Biochemist: The target is TraW, a Type-F conjugative transfer system protein from bacteria: MWSLARVLLLLFSCTTFSAFAAELGVVGPTYEIAEPDLIEVIQARLKQMKKSGELARKQTEYRDKVIGGIEAPKIVAGVKATDAPRTYHVDPTLSVDRDIRNAEGALLFARGTKVNPFDHVSLTRNLLFFDGRDSRQVAFAKLRLGEGSGKNKPILVAGEPLKLMRAWKQAVYYDQGGSLVRRLGIRQVPAIVSQDGKRLRIDEVRP

The starting design is a 73-residue minibinder: SEKIQELLFELYEELKKSSDPKEKIAIAKLLMVFIGAESGSIDDPDFYFEIFEDSLSPSAKKIAKEIISALSQ

Here is the predicted structure of the unmutated complex.
Amino acid sequence: MWSLARVLLLLFSCTTFSAFAAELGVVGPTYEIAEPDLIEVIQARLKQMKKSGELARKQTEYRDKVIGGIEAPKIVAGVKATDAPRTYHVDPTLSVDRDIRNAEGALLFARGTKVNPFDHVSLTRNLLFFDGRDSRQVAFAKLRLGEGSGKNKPILVAGEPLKLMRAWKQAVYYDQGGSLVRRLGIRQVPAIVSQDGKRLRIDEVRP
Amino acid sequence: SEKIQELLFELYEELKKSSDPKEKIAIAKLLMVFIGAESGSIDDPDFYFEIFEDSLSPSAKKIAKEIISALSQ
């Protein structure tokens, strides 16, 4: 059985972690007087960094990097404007390569399990991939969004999603890292992804 | 990691409180995808999120997006 000293050590470790997390805004409850010295130490260090100008430089560098990445994300590689239209299908079936277990070790999904998501749900919006740097593709996408009100999800492979979102007054998405384009085998844009039974249909079209 | 495990638990809580059968199925399948992605047995969590996203409540969608962000770090 635990001694009182061991219980106090465990409680102390929990309280110090919680106090640190609460100070950083991760955990909800405020500590009464338990950690006034820590708050003062943090404030003093921030004041010292501000006085030296280092904090201002790092904040500016971080802001410029974050803003630049949000406004103009990295261009998705391996995609060009459509010059040879094509249509093909993609099988969305998931195959489990290993036993998947919960934290207690209970088997959730056996190795070799196959799941087609369209057995249970439907794709409610077509995915519309396009290059936002190409005015013809932007016009094509805007026209299809108007015709199919709510039926198309606009996804950029290049350009400025926030700029379009402000101009169009609706959500515009971006395939960051190119994971969707790669999984779907998309090589040309504009591309339209729709459900065809239990498969996805991809149409690479001219704007 | 501890962040992804916390988010998986939050998504599981959304599963339990949902009264929409389509959402419950979508969350259950996404939990399988995200657990598999964390362990390296599933490669495409973003792709399956796109399929299930519109079946999710706003709160479940937010949690799923946070999991995808954490998995890509």
């Amino acid at each position: 059985m635990w001694s009182l000293a061991r219980v106090l050590l465990l409680l102390f470790s929990c309280t110090t972690f919680s106090a640190f997390a609460a100070e950083l805004g991760v955990v909800g409850p405020t500590y009464e007087i338990a950690e006034p010295d820590l708050i003062e130490v943090i404030q003093a260090r921030l004041k010292q960094m501000k006085k030296s100008g280092e904090l201002a430089r790092k904040q500016t560098e971080y802001r410029d990097k974050v803003i630049g990445g949000i406004e103009a994300p990295k261009i998705v590689a391996g995609v060009k404007a459509t010059d040879a239209p094509r249509t093909y299908h993609v099988d969305p079936t998931l195959s489990v390569d290993r036993d998947i277990r919960n934290a207690e070790g209970a088997l959730l999904f056996a190795r070799g399990t196959k799941v087609n998501p369209f057995d249970h749900v439907s794709l409610t919006r077509n995915l519309l991939f396009f290059d936002g740097r190409d005015s013809r593709q932007v016009a094509f996408a805007k026209l299809r969004l108007g015709e199919g009100s709510g039926k198309n999800k606009p996804i950029l492979v290049a350009g400025e999603p926030l700029k379009l979102m402000r101009a169009w007054k609706q959500a515009v998405y971006y395939d960051q890292g190119g994971s969707l384009v790669r999984r779907l085998g998309i090589r040309q844009v504009p591309a339209i992804v729709s459900q065809d039974g239990k498969r996805l249909r991809i149409d690479e079209v001219r704007p | 990691s501890e962040k992804i495990q916390e988010l998986l638990f939050e998504l599981y809580e959304e599963l339990k409180k949902s009264s929409d059968p389509k959402e419950k199925i979508a969350i259950a399948k996404l939990l399988m995808v995200f657990i598999g992605a964390e362990s390296g047995s599933i490669d495409d969590p973003d792709f399956y999120f796109e399929i299930f996203e519109d079946s999710l409540s706003p709160s479940a969608k937010k949690i799923a997006k946070e999991i995808i962000s954490a998995l890509s770090q």

What is the site like?

Structural biologist: The target offers a hydrophobic surface including L94, I100, F109, V115 and P117, along with basic residues such as R125, K153 and R183. The binder meets it with helices 2 and 3 and the loop between them. Every structure and outcome here is computed, and none comes from an assay.

Biochemist: What does I35→M do in the binder's helix 2?

Structural biologist: Predicted binding is essentially unchanged. Isoleucine rests against the target's I100, whereas methionine reaches L11 and L108 in a shifted pose. That looks like an even trade of hydrophobic contacts, and the starting design remains the baseline.

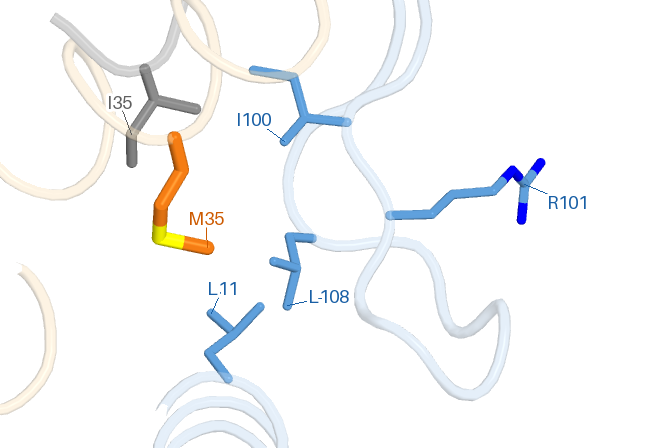
I35→M near target L11, I100 and L108, with the old side chain gray, the new one orange and target residues blue. Each close-up shows one of several predicted models, with close polar atoms joined by dashes; the text follows the consensus of the predictions, so the two can differ.

Biochemist: And I51→Y, in helix 3?

Structural biologist: It is predicted to diminish binding sharply. Isoleucine fits against the target's P117 and F118, while the tyrosine candidate has no reliable placement. The larger ring may simply not fit, so I51 stays.

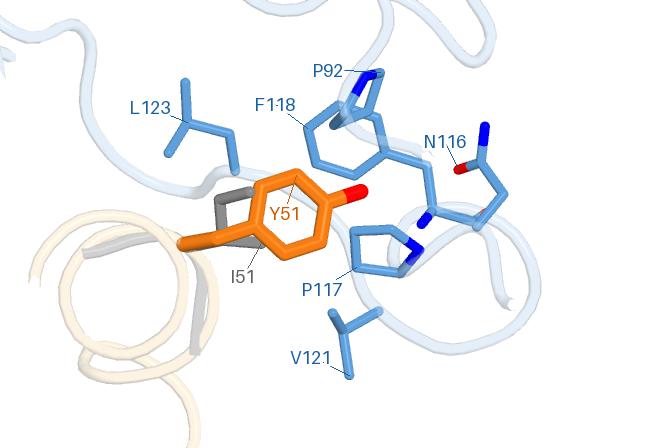
I51→Y overlaid on the baseline pose, near target P117 and F118.

Biochemist: What about D44→N/E50→R?

Structural biologist: The pair is expected to diminish binding greatly, leaving the docking uncertain. In the baseline, loop residue D44 forms a salt bridge with the target's R183, and helix 3's E50 forms one with K153 while touching L180. Neutralizing one acid and reversing the other's charge probably spoils that pairing, though the blame cannot be divided. Neither edit is kept.

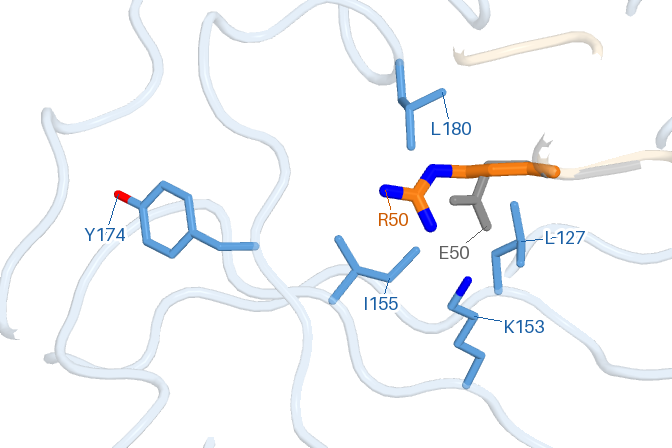
E50→R overlaid on the baseline pose, near target K153 and L180.

Biochemist: How does Y48→F fare in helix 3?

Structural biologist: It is predicted to diminish binding. Phenylalanine still lies against the target's L94 and P117, but the pose moves and the hydrogen bond to the P92 backbone disappears. The hydroxyl seems to help position the ring, so tyrosine stays.

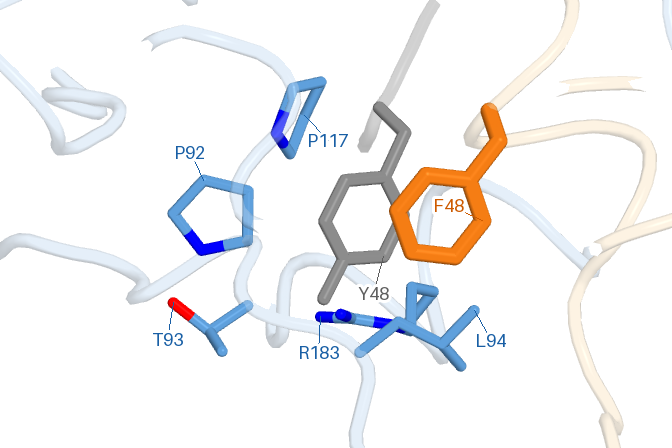
Y48→F beside target P92, L94 and P117.

Biochemist: Take D46→Q, in the same helix.

Structural biologist: This edit is predicted to boost binding, and the candidate becomes the baseline. Aspartate hydrogen-bonds to the target's S179, while the longer, neutral glutamine leans on L180. The pose shifts, and the binder's K29 gains a hydrogen bond to the target's N116 backbone, so the benefit may come partly from resettling the whole binder.

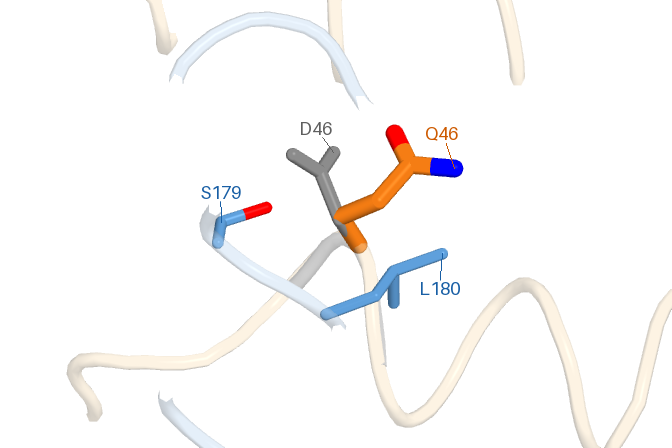
D46→Q near target S179 and L180, with the old binder overlaid on the new pose.

Biochemist: What follows from D54→N?

Structural biologist: The prediction is severely diminished binding, with no dependable pose. This helix 3 aspartate hydrogen-bonds to the target's T124 and forms a salt bridge with R125. Asparagine is nearly the same size but neutral, which suggests the charge matters. The baseline stands.

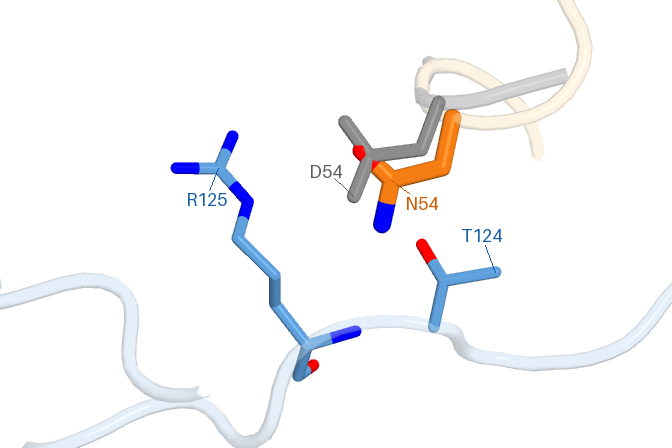
D54→N overlaid on the baseline pose, near target T124 and R125.

Biochemist: And next door, E53→H?

Structural biologist: Predicted binding diminishes steeply here too. Glutamate pairs with the target's K153, and a mostly neutral histidine presumably cannot replace that salt bridge. The candidate cannot be placed with confidence and is dropped.

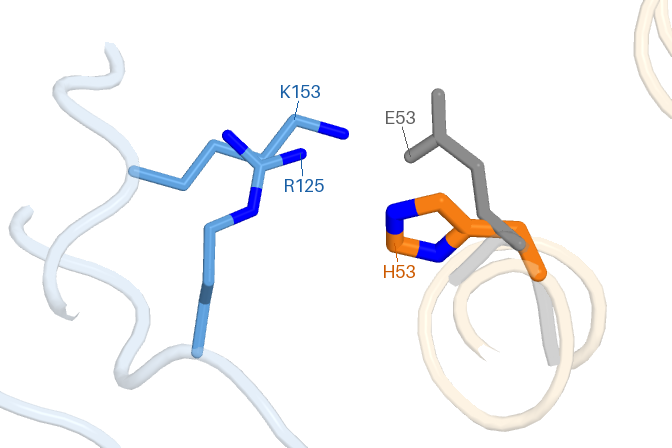
E53→H overlaid on the baseline pose, near target R125 and K153.

Biochemist: What happens with M32→I/Y48→F?

Structural biologist: Together they are predicted to diminish binding heavily, and no convincing complex emerges. M32, in helix 2, nestles among the target's L94, F109 and V115, where a shorter, branched isoleucine may fit less well. But Y48 also loses the hydroxyl that bonds to the target's P92 backbone, already costly by itself, so the effect of M32→I alone is unknown. Both are discarded.

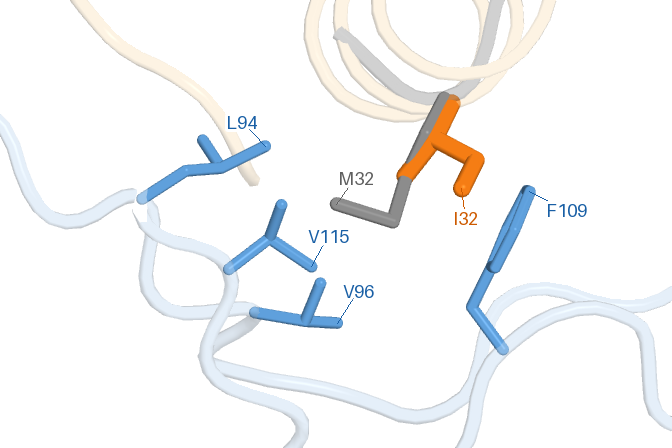
M32→I overlaid on the baseline pose, near target L94, F109 and V115.

Biochemist: How about A26→K/D54→E?

Structural biologist: Binding is expected to diminish markedly, with the pose left unresolved. A26, in helix 2, only grazes the target's V121, and lysine adds bulk and charge there. Glutamate keeps the charge at 54 but may be too long for the target's T124 and R125. Either could be responsible, and neither goes forward.

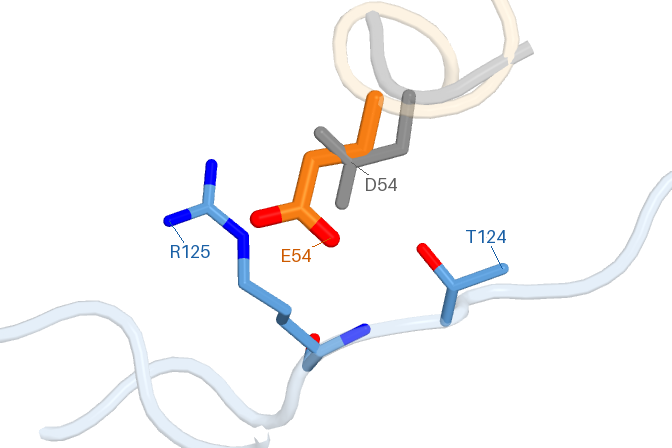
D54→E overlaid on the baseline pose, near target T124 and R125.

Biochemist: What does S41→Y do in the connecting loop?

Structural biologist: It greatly diminishes predicted binding. Serine sits against the target's R98, and with tyrosine the docking becomes unreliable. A bulky ring may crowd the facing loop, so serine is retained.

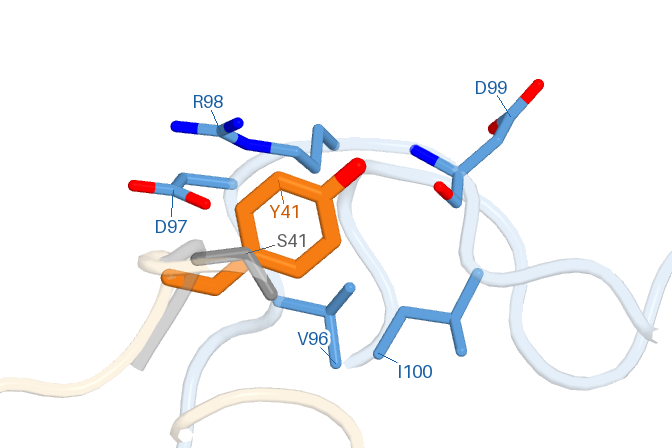
S41→Y overlaid on the baseline pose, near target D97, R98 and I100.

Biochemist: And E2→T, in helix 1?

Structural biologist: Binding is predicted to stay about level. Neither side chain makes lasting contact with the target, although the pose shifts. The edit is not adopted.

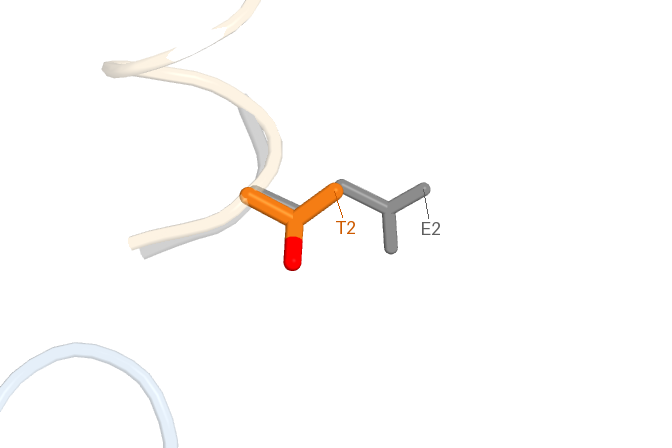
E2→T with the old binder overlaid on the new pose and no target residue close enough to draw.

Biochemist: Back in helix 2, what about I35→Y?

Structural biologist: A boost in binding is predicted, making this the baseline. Tyrosine keeps isoleucine's contact with the target's I100 and extends to N102 and L108, while the binder's M32 picks up the target's T113. Methionine reaches L108 but gives up I100, so the ring's advantage may lie in spanning both.

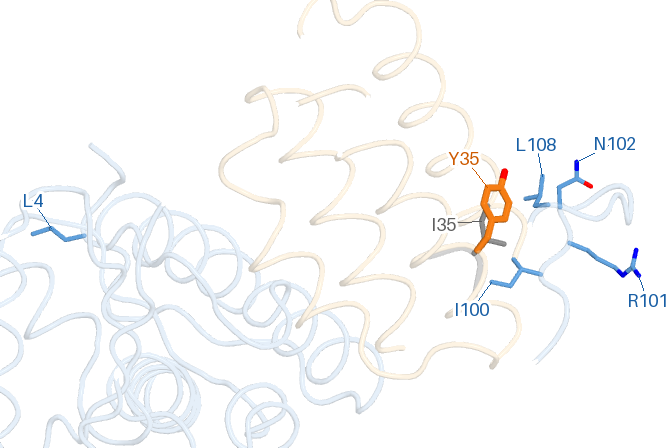
I35→Y among target I100, N102 and L108.

Biochemist: What comes of K29→I/S39→Q, in that same helix?

Structural biologist: The pair is predicted to boost binding. Isoleucine gives up lysine's hydrogen bond to the target's N116 backbone, but keeps V115 and adds H120. Serine 39 only brushes the target's R98 and I100, whereas glutamine lies along I100 and hydrogen-bonds to the R101 backbone. The binder's S41 also gains a hydrogen bond to the R98 backbone. Neither edit can be credited alone, and both enter the baseline.

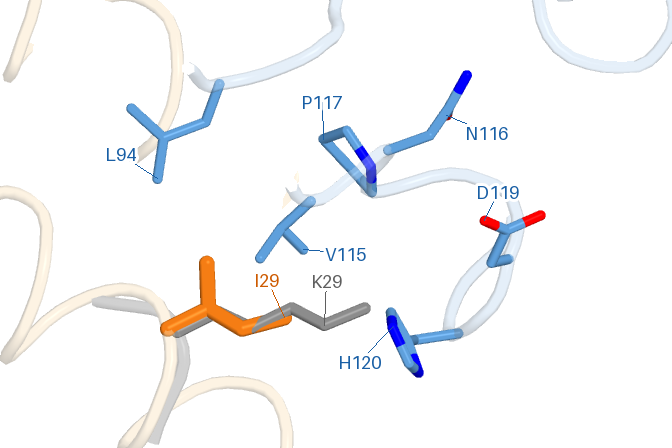
K29→I near target V115, N116 and H120.

Biochemist: How does F47→L compare, in helix 3?

Structural biologist: Predicted binding hardly moves. Leucine keeps the target's R183 and L200 but loses P92 and L184, and the binder's Y48 loses a hydrogen bond to the target's T93 backbone. The contacts don't explain why this costs so little. The baseline keeps F47.

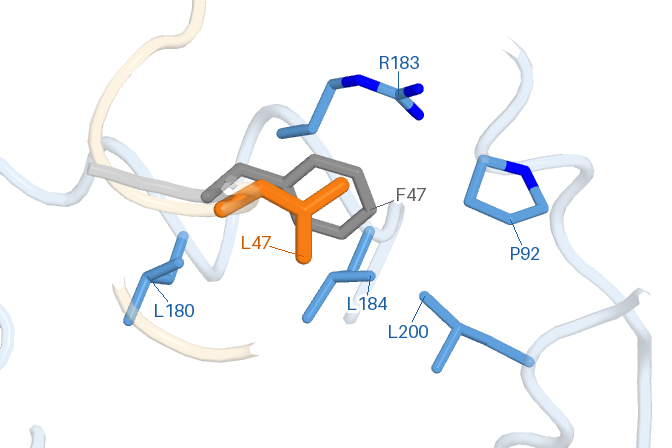
F47→L among target P92, R183, L184 and L200.

Biochemist: What about K65→E/S69→E, in the binder's helix 4?

Structural biologist: No real change in binding is expected. Neither position touches the target consistently, before or after. As the pose shifts, the binder's S41 gains a backbone-to-backbone hydrogen bond with the target's D97, while M32 loses the target's V96 and T113, and Y35 loses I100. These changes may offset each other, and the baseline holds.

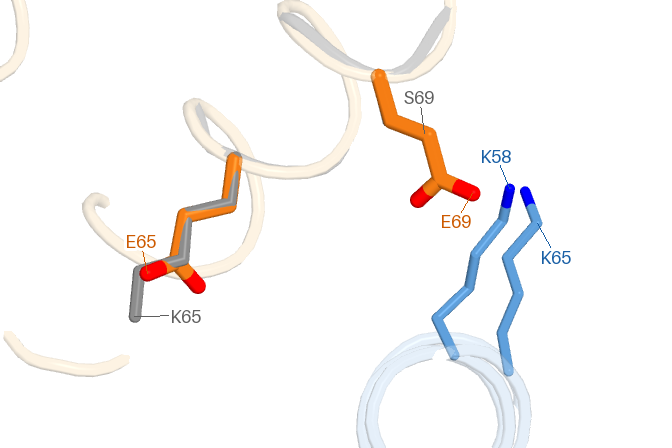
The binder's K65→E/S69→E near the target's K58 and K65, with the old binder overlaid on the new pose.

Biochemist: And S69→E alone?

Structural biologist: Predicted binding is much the same. Glutamate touches the target's G25, where serine has no regular partner, but that apparently adds little. It is not kept.

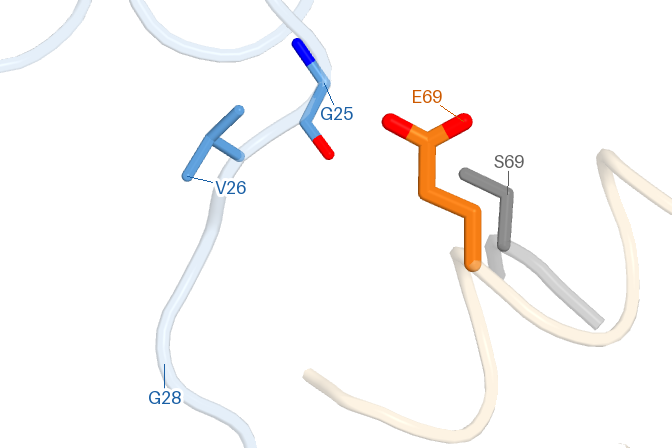
S69→E near target G25, V26 and G28.

Biochemist: And K65→E alone?

Structural biologist: It too is predicted to leave binding roughly as it is. The pose shifts, but neither side chain engages the target steadily, so the baseline is unchanged.

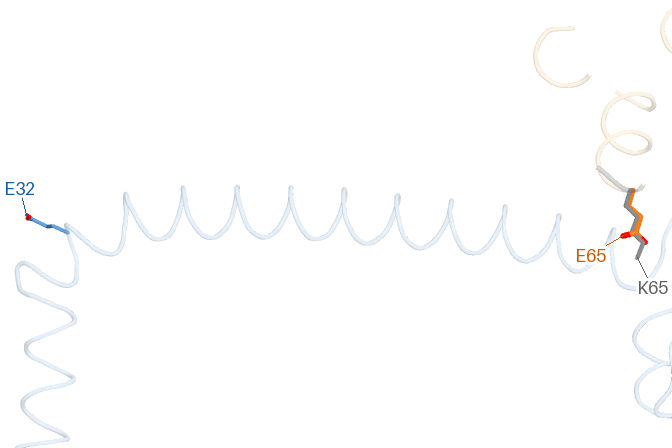
The binder's K65→E near target E32.

Biochemist: Which design comes out best overall?

Structural biologist: The one carrying K29→I/I35→Y/S39→Q/D46→Q. Together these edits are predicted to boost binding greatly over the start, with a confidently modelled interface. Its sequence is: SEKIQELLFELYEELKKSSDPKEKIAIAILLMVFYGAEQGSIDDPQFYFEIFEDSLSPSAKKIAKEIISALSQ

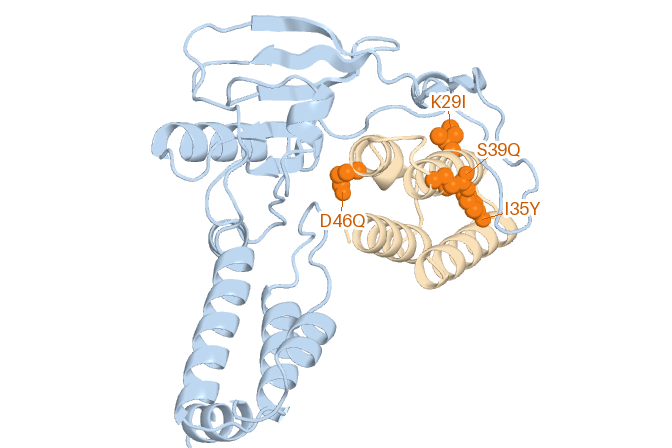
The final complex, with the target pale blue, the binder pale orange and side chains that differ from the start as orange spheres.

Biochemist: So what does this target want from a binder?

Structural biologist: The predictions favor a hydrophobic center supported by acids. The binder's M32, Y48, I51 and F52 cover the target's surface around L94, V115 and P117, with Y48's hydroxyl bonding to target backbone. Position 47 accepts phenylalanine or leucine. The binder's D44, E50, E53 and D54 pair with the target's R183, K153 and R125, and the case for negative charge is clearest at 53 and 54.

The predicted gains come from tyrosine at 35 spanning the target's I100 and L108, glutamine at 46 against L180, and isoleucine at 29 combined with glutamine at 39. The predictions argue against removing those acids, losing Y48's hydroxyl, or putting a bulky ring at 41 or 51. The edits at 2, 65 and 69, outside the main interface, offer no clear benefit.